User: A loop glutamate sits beside a hydrophobic patch on this PIN domain-containing protein. How does the starting antibody Fv meet that site?

Target: MRYLLDTSIIIDLLRNEETVRKFIADHMEDEIITSCICQAEVAAGIYHSKTDDISKRKKQTDEIFSSFFQVSEFDSSQADIFGRIKADLAENGQLIEDMDILIAAACISNNAILVTGNLKHFDRVKNLQIFPL

Starting design: VH: QVQLQQSGAELAKPGASVNLSCKASGYFFKILHIHWVKQRPGQGLEWIGYIHAGNGKISYNQQFKDKATLTADKSSSTAYMQLSRLTYEDSSVYYCARTPPFSPLFGFTLYVWGTGTTVTVSS VL: DVLMTQIPLSLPVSLGDQASISCRSSQNLLNSNGLIALEWYLQKPGQSPKLLIYKASNRLSGVPDRFSGSGSGTDFTLKISRVEAEDLGVYYCFQGLQEPLTFGSGTKLEIK

Structure prediction before any mutation:
Amino acid sequence: MRYLLDTSIIIDLLRNEETVRKFIADHMEDEIITSCICQAEVAAGIYHSKTDDISKRKKQTDEIFSSFFQVSEFDSSQADIFGRIKADLAENGQLIEDMDILIAAACISNNAILVTGNLKHFDRVKNLQIFPL
Amino acid sequence: QVQLQQSGAELAKPGASVNLSCKASGYFFKILHIHWVKQRPGQGLEWIGYIHAGNGKISYNQQFKDKATLTADKSSSTAYMQLSRLTYEDSSVYYCARTPPFSPLFGFTLYVWGTGTTVTVSS
Amino acid sequence: DVLMTQIPLSLPVSLGDQASISCRSSQNLLNSNGLIALEWYLQKPGQSPKLLIYKASNRLSGVPDRFSGSGSGTDFTLKISRVEAEDLGVYYCFQGLQEPLTFGSGTKLEIK
């Protein structure tokens, strides 16, 4: 199976939350991936912080990101999928944040199951397989 | 499940060097820690060290720092351990083992083991 | 270095007996993240070690439910409720928390 962790799940992993630890332990032979969009959101959180220990936090996040089977890059296929999702959600009056649409597009492009704690946001996206945590 | 294929038995003279190999599945190799473990005949297990194939991080048990050199080749999905300046005390079975992904967060679990390579140091 | 002490070093049994193996670490194996970095391995004669129990109490898939691990802090136990011939060999506890990573000295499970 291929699973894509969204930003909130990666943050929970950095905080060593029990639910995410159990997910990883239960899926040790699966392909666990993420998106460079999630990486960007984590990076923004590091540099926004009022703490001055940016070097330590960057080292911790670099270690996590080296453990993913893949960090999927944004490409023209994902751009096309993004456009289709956004148009569909707009037509139905159900828009979600653009960053979430980009993450959904990465999942669809990679034939991955999205792992998220926010089923409410992603449940609106057609053809997206979701593993709620 | 990923298997670990270890190189064949080695017979060497004191003072020589040997290079042991441990081949893993290609598409998981770069996210794994490959550990090496020594077992003297009839004795227990000693941890030698590990290498992370993706970022090149290496850690040694201090007792083996001047004996073992760990490397990895991502293109062949193979980890190597060179044993140098061999003595009779180096005669042992040497195992490689791999951990699941994200191992630094969870502590190391030696999930899959190779079949071992016997090294015999003899005059 | 974390010292791992196993008791007993040799455990003679009859088939069908319960077996219990103790492992004590010189330091607490609960990491700051709430994980117990303690594993149990079995090495059968002529074979490489194989993982049985990870994180003190979790059986690896395919390990019979007659094996159970328990303990916390510095004291850990592996139990076999009904020993079968395929269970014979040397059992090692292992801590994966602090470098150098260390094994217990082993417990040989053998027929009386």

Expert: Target Glu29 forms a salt bridge with VH Arg98, while VH Phe102 nestles among target Leu13, Ile24, Ile32, Ser67 and Phe68. All structures and binding outcomes here are predicted, not measured. Numbering is sequential along each chain, and residues without VH or VL belong to the target.

User: What happens with VH Leu105 to His and VH Tyr111 to His?

Expert: The leucine rests on Leu13 and Ile64, and the tyrosine hydrogen-bonds to Glu29. Predicted binding is weaker, so the start remains the working design. No reliable pose emerges, though histidine may be too polar for these surroundings.

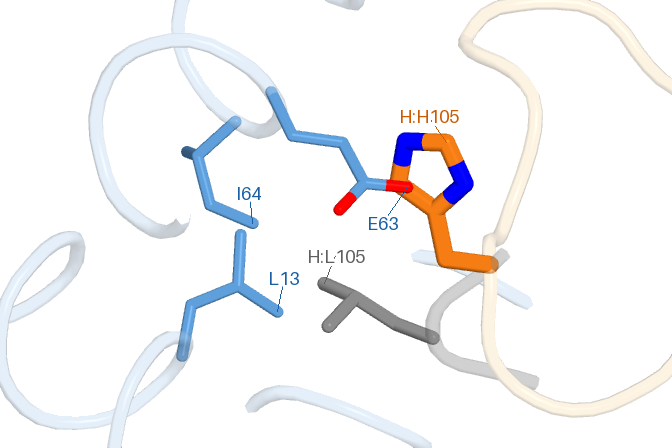
VH Leu105 to His, with the old side chain gray, the new one orange, and target Leu13, Glu63 and Ile64 blue. In every panel, a dashed line is a polar contact in that particular model; the text counts only contacts that most of the models share.

User: And VH Pro101 to Val with VH Tyr111 to Asp?

Expert: The proline grazes Ile24, Met28 and Ser67, while the tyrosine bonds to Glu29. The calculation disfavors the pair, which is dropped. The pose is uncertain, but aspartate could repel Glu29.

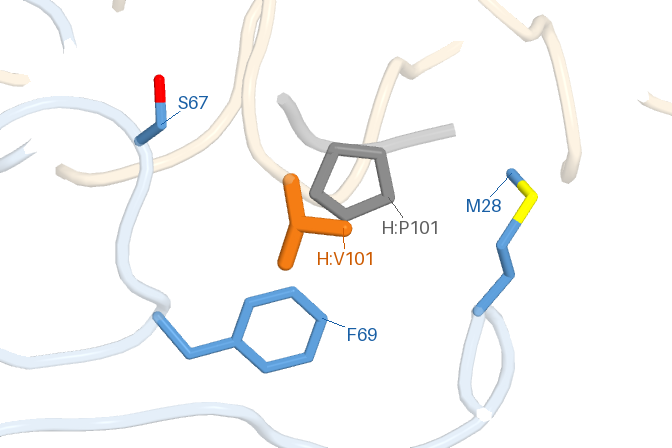
VH Pro101 to Val near Met28, Ser67 and Phe69.

User: What about VH Pro104 to Ile?

Expert: This proline only brushes Glu63. Predicted affinity is higher, and the mutation enters the working design. Isoleucine lies against Ile64, probably covering hydrophobic surface that proline cannot reach. Neighboring VH Leu105 trades Ile64 for Arg21, and VH Phe106 trades Arg21 for Ala25 and Met28.

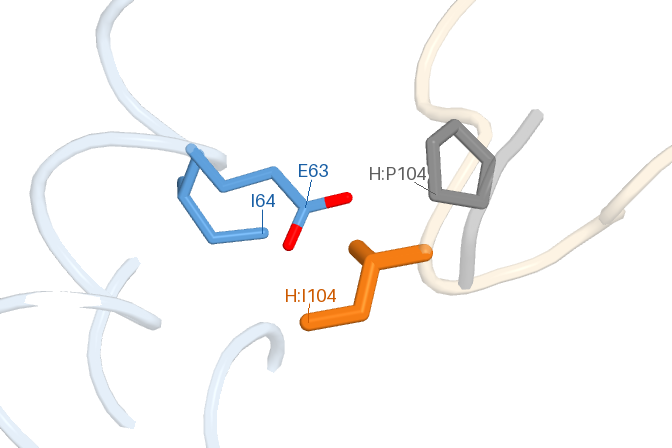
VH Pro104 to Ile beside Glu63 and Ile64.

User: How do VH Arg98 to Lys and VH Tyr111 to Leu fare?

Expert: Both original residues engage Glu29, and the tyrosine also touches Met28. The modelled interaction gets weaker, so neither mutation stays. The pose shifts, with leucine still on Met28 but lysine lacking a steady partner. Losing both links to Glu29 may be the cost.

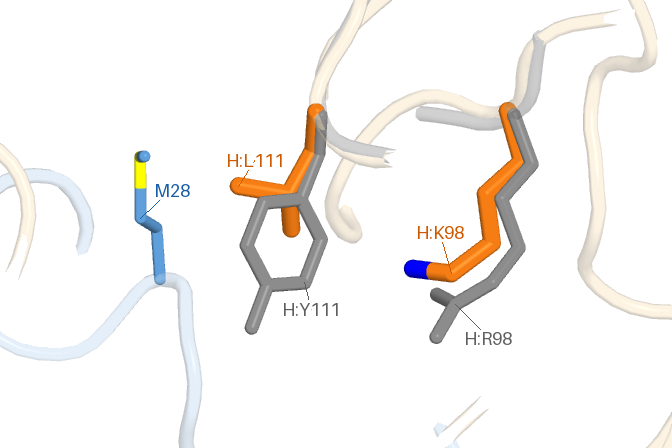
VH Arg98 to Lys and VH Tyr111 to Leu, with Met28.

User: What of VH Leu105 to Phe with VL Tyr54 to Arg?

Expert: The leucine contacts Leu13, Arg21 and Ile24, and the framework tyrosine skims Ala25. Predicted affinity is lower, leaving the working design unchanged. Arginine reaches Met28, phenylalanine takes Ile64 from VH Ile104, and the VH Arg98 salt bridge disappears. The ring may crowd its loop, though either mutation could be responsible.

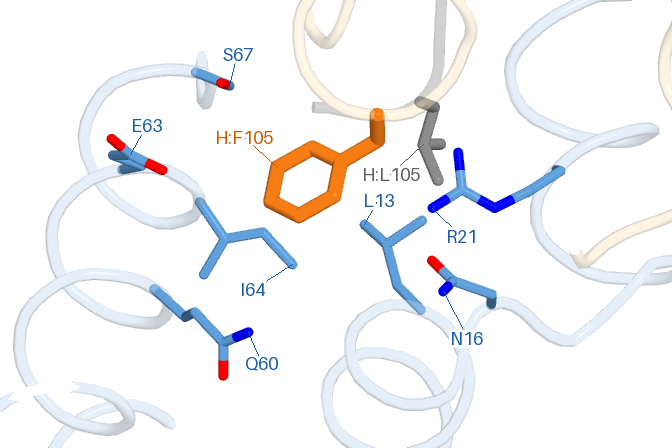
VH Leu105 to Phe amid target residues including Leu13, Arg21 and Ile64.

User: And VH Lys57 to Glu with VL Asn31 to Asp?

Expert: Neither original residue has a steady target contact. The calculation favors this step, and both mutations carry forward. The new side chains also lack partners, although VH Phe106 regains Arg21. Direct contacts offer no clear explanation.

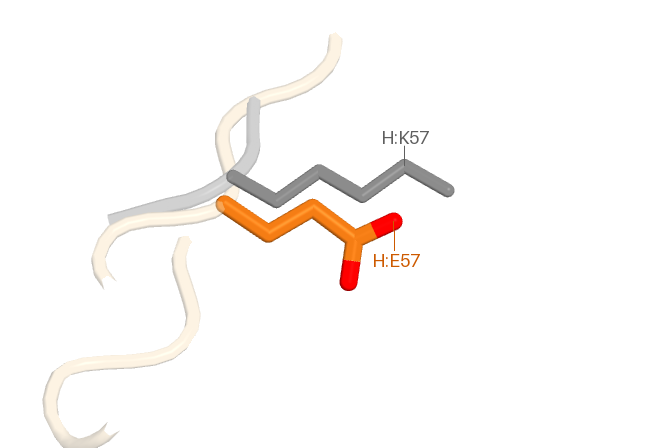
VH Lys57 to Glu, with no target residue close enough to draw.

User: What follows from VH Lys30 to Arg and VH His52 to Tyr?

Expert: Neither residue consistently touches the target beforehand. Predicted binding is about the same, so the pair is not adopted. Arginine hydrogen-bonds to the backbone of Ser66, Phe68 and Phe69, and tyrosine grazes Ser66 and Ser67. The new bonds may only repay the cost of displacing water.

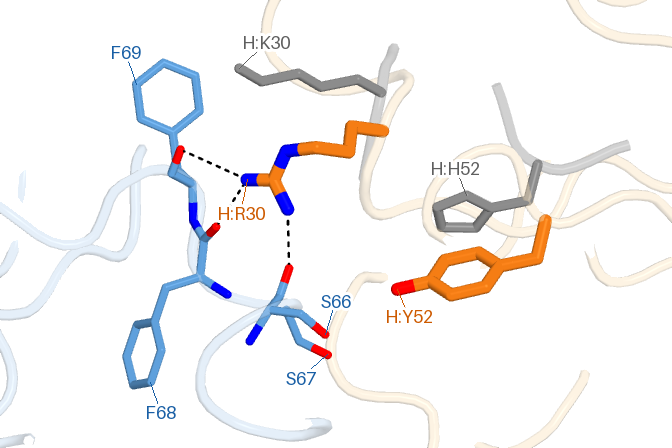
VH Lys30 to Arg and VH His52 to Tyr near Ser66, Ser67, Phe68 and Phe69.

User: How about VH Arg98 to Tyr with VL Tyr54 to Arg?

Expert: VH Arg98 pairs with Glu29, and VL Tyr54 lightly touches Ala25. Predicted binding weakens, and both mutations are discarded. The new arginine meets Met28, but the new tyrosine finds no lasting contact. The missing salt bridge is a plausible cause, though not an isolated one.

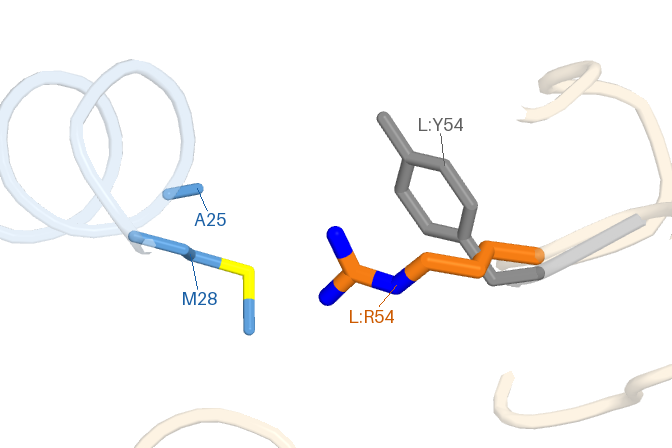
VL Tyr54 to Arg beside Ala25 and Met28.

User: What about VH Pro100 to Ser and VH Tyr111 to Phe?

Expert: Both original residues lean on Met28, and the tyrosine also bonds to Glu29. The modelled interaction gets stronger, so both mutations join the working design. Serine keeps Met28, while phenylalanine covers Ala25 and Met28. VH Pro101 gains a backbone hydrogen bond to Ser67, and VL Ser61 meets Asp26. The tyrosine's hydrogen bond appears dispensable here, with either a less polar ring or a more flexible loop possibly helping.

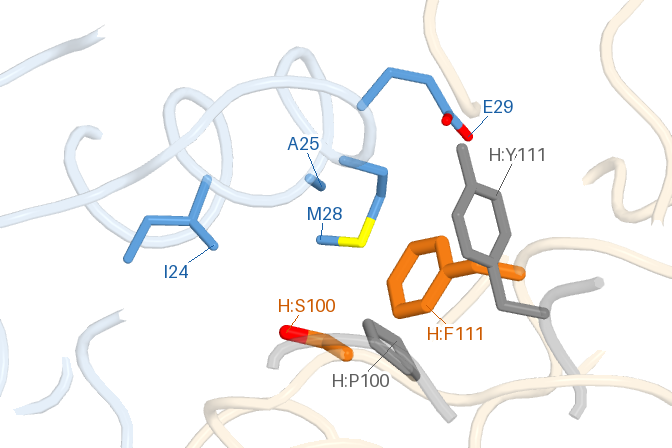
VH Pro100 to Ser and VH Tyr111 to Phe near Ile24, Ala25, Met28 and Glu29.

User: And VH Phe28 to Trp with VH Phe111 to Tyr?

Expert: VH Phe28 sits against Phe69, and VH Phe111 against Ala25 and Met28. Predicted affinity is far lower, so both phenylalanines stay. Tryptophan contacts Asp30 instead of Phe69, and tyrosine retains only Met28. Lost hydrophobic packing at either position could explain the drop.

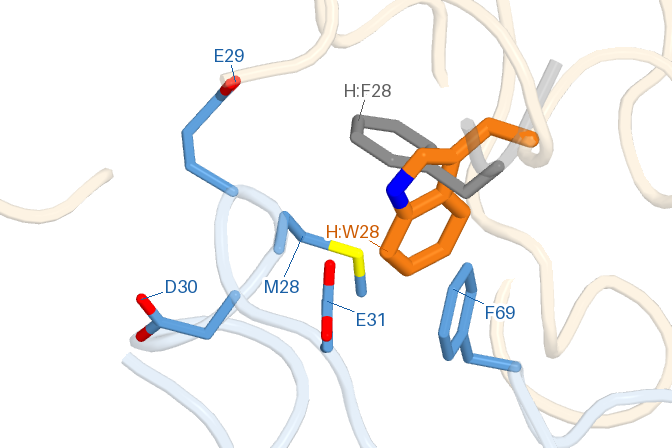
VH Phe28 to Trp with target residues including Asp30, Glu31 and Phe69.

User: What do VL Asn33 to Ile and VL Leu35 to Asp do?

Expert: The asparagine now just brushes Asn16, and the leucine lies along Arg21. Predicted affinity is essentially unchanged, and the working design stands. Isoleucine still only grazes Asn16, while aspartate hydrogen-bonds to Asn16 and forms a salt bridge with Arg21. These polar contacts may simply replace packing of similar value.

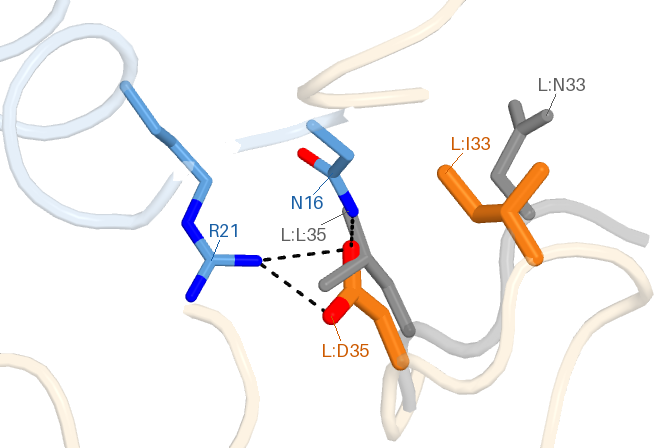
VL Asn33 to Ile and VL Leu35 to Asp beside Asn16 and Arg21.

User: How does VH Arg98 to Lys fare with VL Asn33 to Trp?

Expert: The arginine holds Glu29 and the Met28 backbone, while the asparagine skims Asn16. This step is strongly disfavored by the calculation and is set aside. In a shifted pose, lysine holds neither partner and tryptophan reaches Leu14 and Gln60. Lysine probably cannot reproduce arginine's reach and hydrogen bonding, and the large ring may pull the binder out of position.

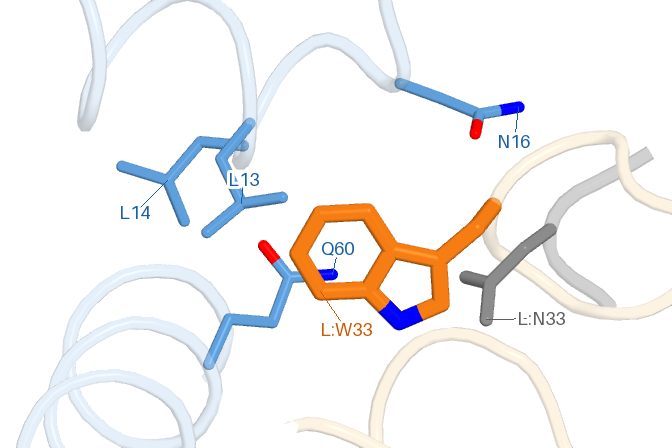
VL Asn33 to Trp near Leu13, Leu14, Asn16 and Gln60.

User: And VH Ile31 to Val with VL Asn33 to Phe?

Expert: The isoleucine lightly touches the stretch from Ser66 to Phe69, and the asparagine grazes Asn16. Predicted binding is much weaker, so neither mutation is kept. There is no dependable pose to interpret, although another aromatic residue at VL position 33 raises the suspicion that rings fit poorly there.

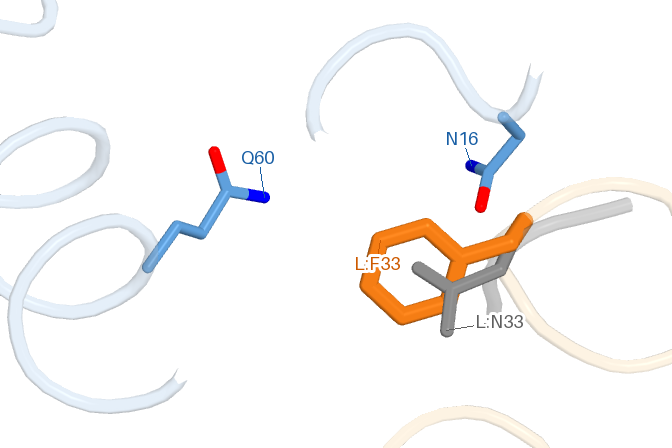
VL Asn33 to Phe with Asn16 and Gln60.

User: What about VH Ser103 to Thr and VL Ile36 to Ser?

Expert: The serine brushes Glu63, and the isoleucine has no steady target partner. Predicted affinity is higher, and both mutations are retained. Neither new residue makes a lasting target contact, so the gain is unexplained, though altered loop shape is possible.

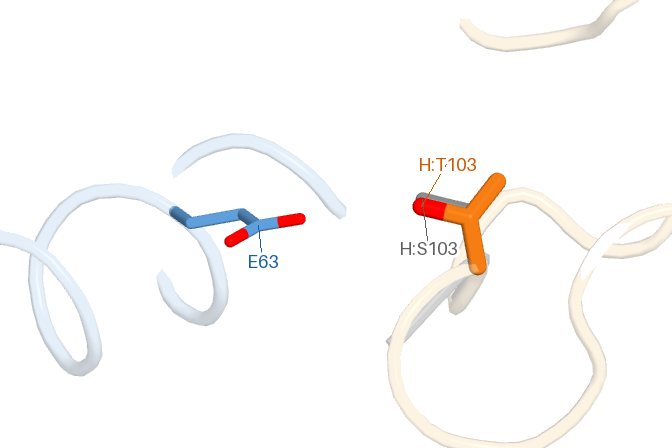
VH Ser103 to Thr near Glu63.

User: Which design comes out best overall?

Expert: The working design at this point: VH: QVQLQQSGAELAKPGASVNLSCKASGYFFKILHIHWVKQRPGQGLEWIGYIHAGNGEISYNQQFKDKATLTADKSSSTAYMQLSRLTYEDSSVYYCARTSPFTILFGFTLFVWGTGTTVTVSS VL: DVLMTQIPLSLPVSLGDQASISCRSSQNLLDSNGLSALEWYLQKPGQSPKLLIYKASNRLSGVPDRFSGSGSGTDFTLKISRVEAEDLGVYYCFQGLQEPLTFGSGTKLEIK

It carries VH Lys57 to Glu, VH Pro100 to Ser, VH Ser103 to Thr, VH Pro104 to Ile, VH Tyr111 to Phe, VL Asn31 to Asp and VL Ile36 to Ser. Its predicted binding is far stronger than the start's, with a confidently modelled interface.

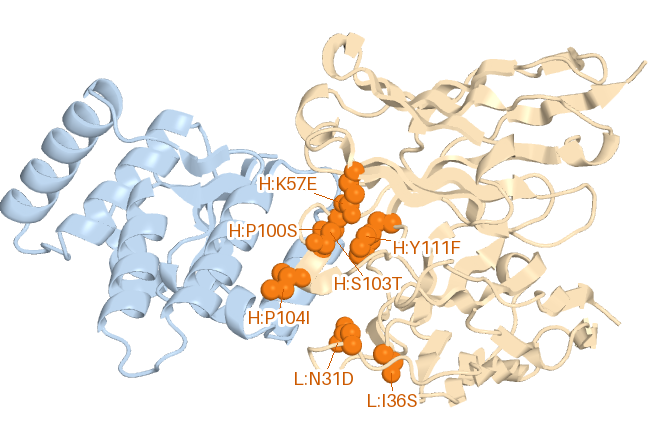
The final complex, with the target pale blue, the binder pale orange and mutated side chains as orange spheres.

User: So what does this target want from a binder?

Expert: The predictions favor a hydrophobic CDR-H3. VH Phe102 fills the patch around Ile24 and Phe68, VH Leu105 meets Leu13, and VH Phe106 and VH Phe111 cover the face from Arg21 to Met28. A branched aliphatic residue against Ile64, VH Ile104, is the only individually isolated gain.

Around that core, aromatic VH Tyr27 and VH Phe28 meet Phe69. Arginine appears preferred at VH position 98, although in the final model it bonds to the Met28 backbone without the Glu29 salt bridge.

The calculation disfavors variants that replace VH Arg98 or VH Leu105, put His, Asp or Leu at VH position 111, or introduce VH Trp28, VL Arg54 or an aromatic residue at VL position 33. Each warning rests on paired mutations. Extra hydrogen bonds at the rim do not necessarily raise predicted affinity.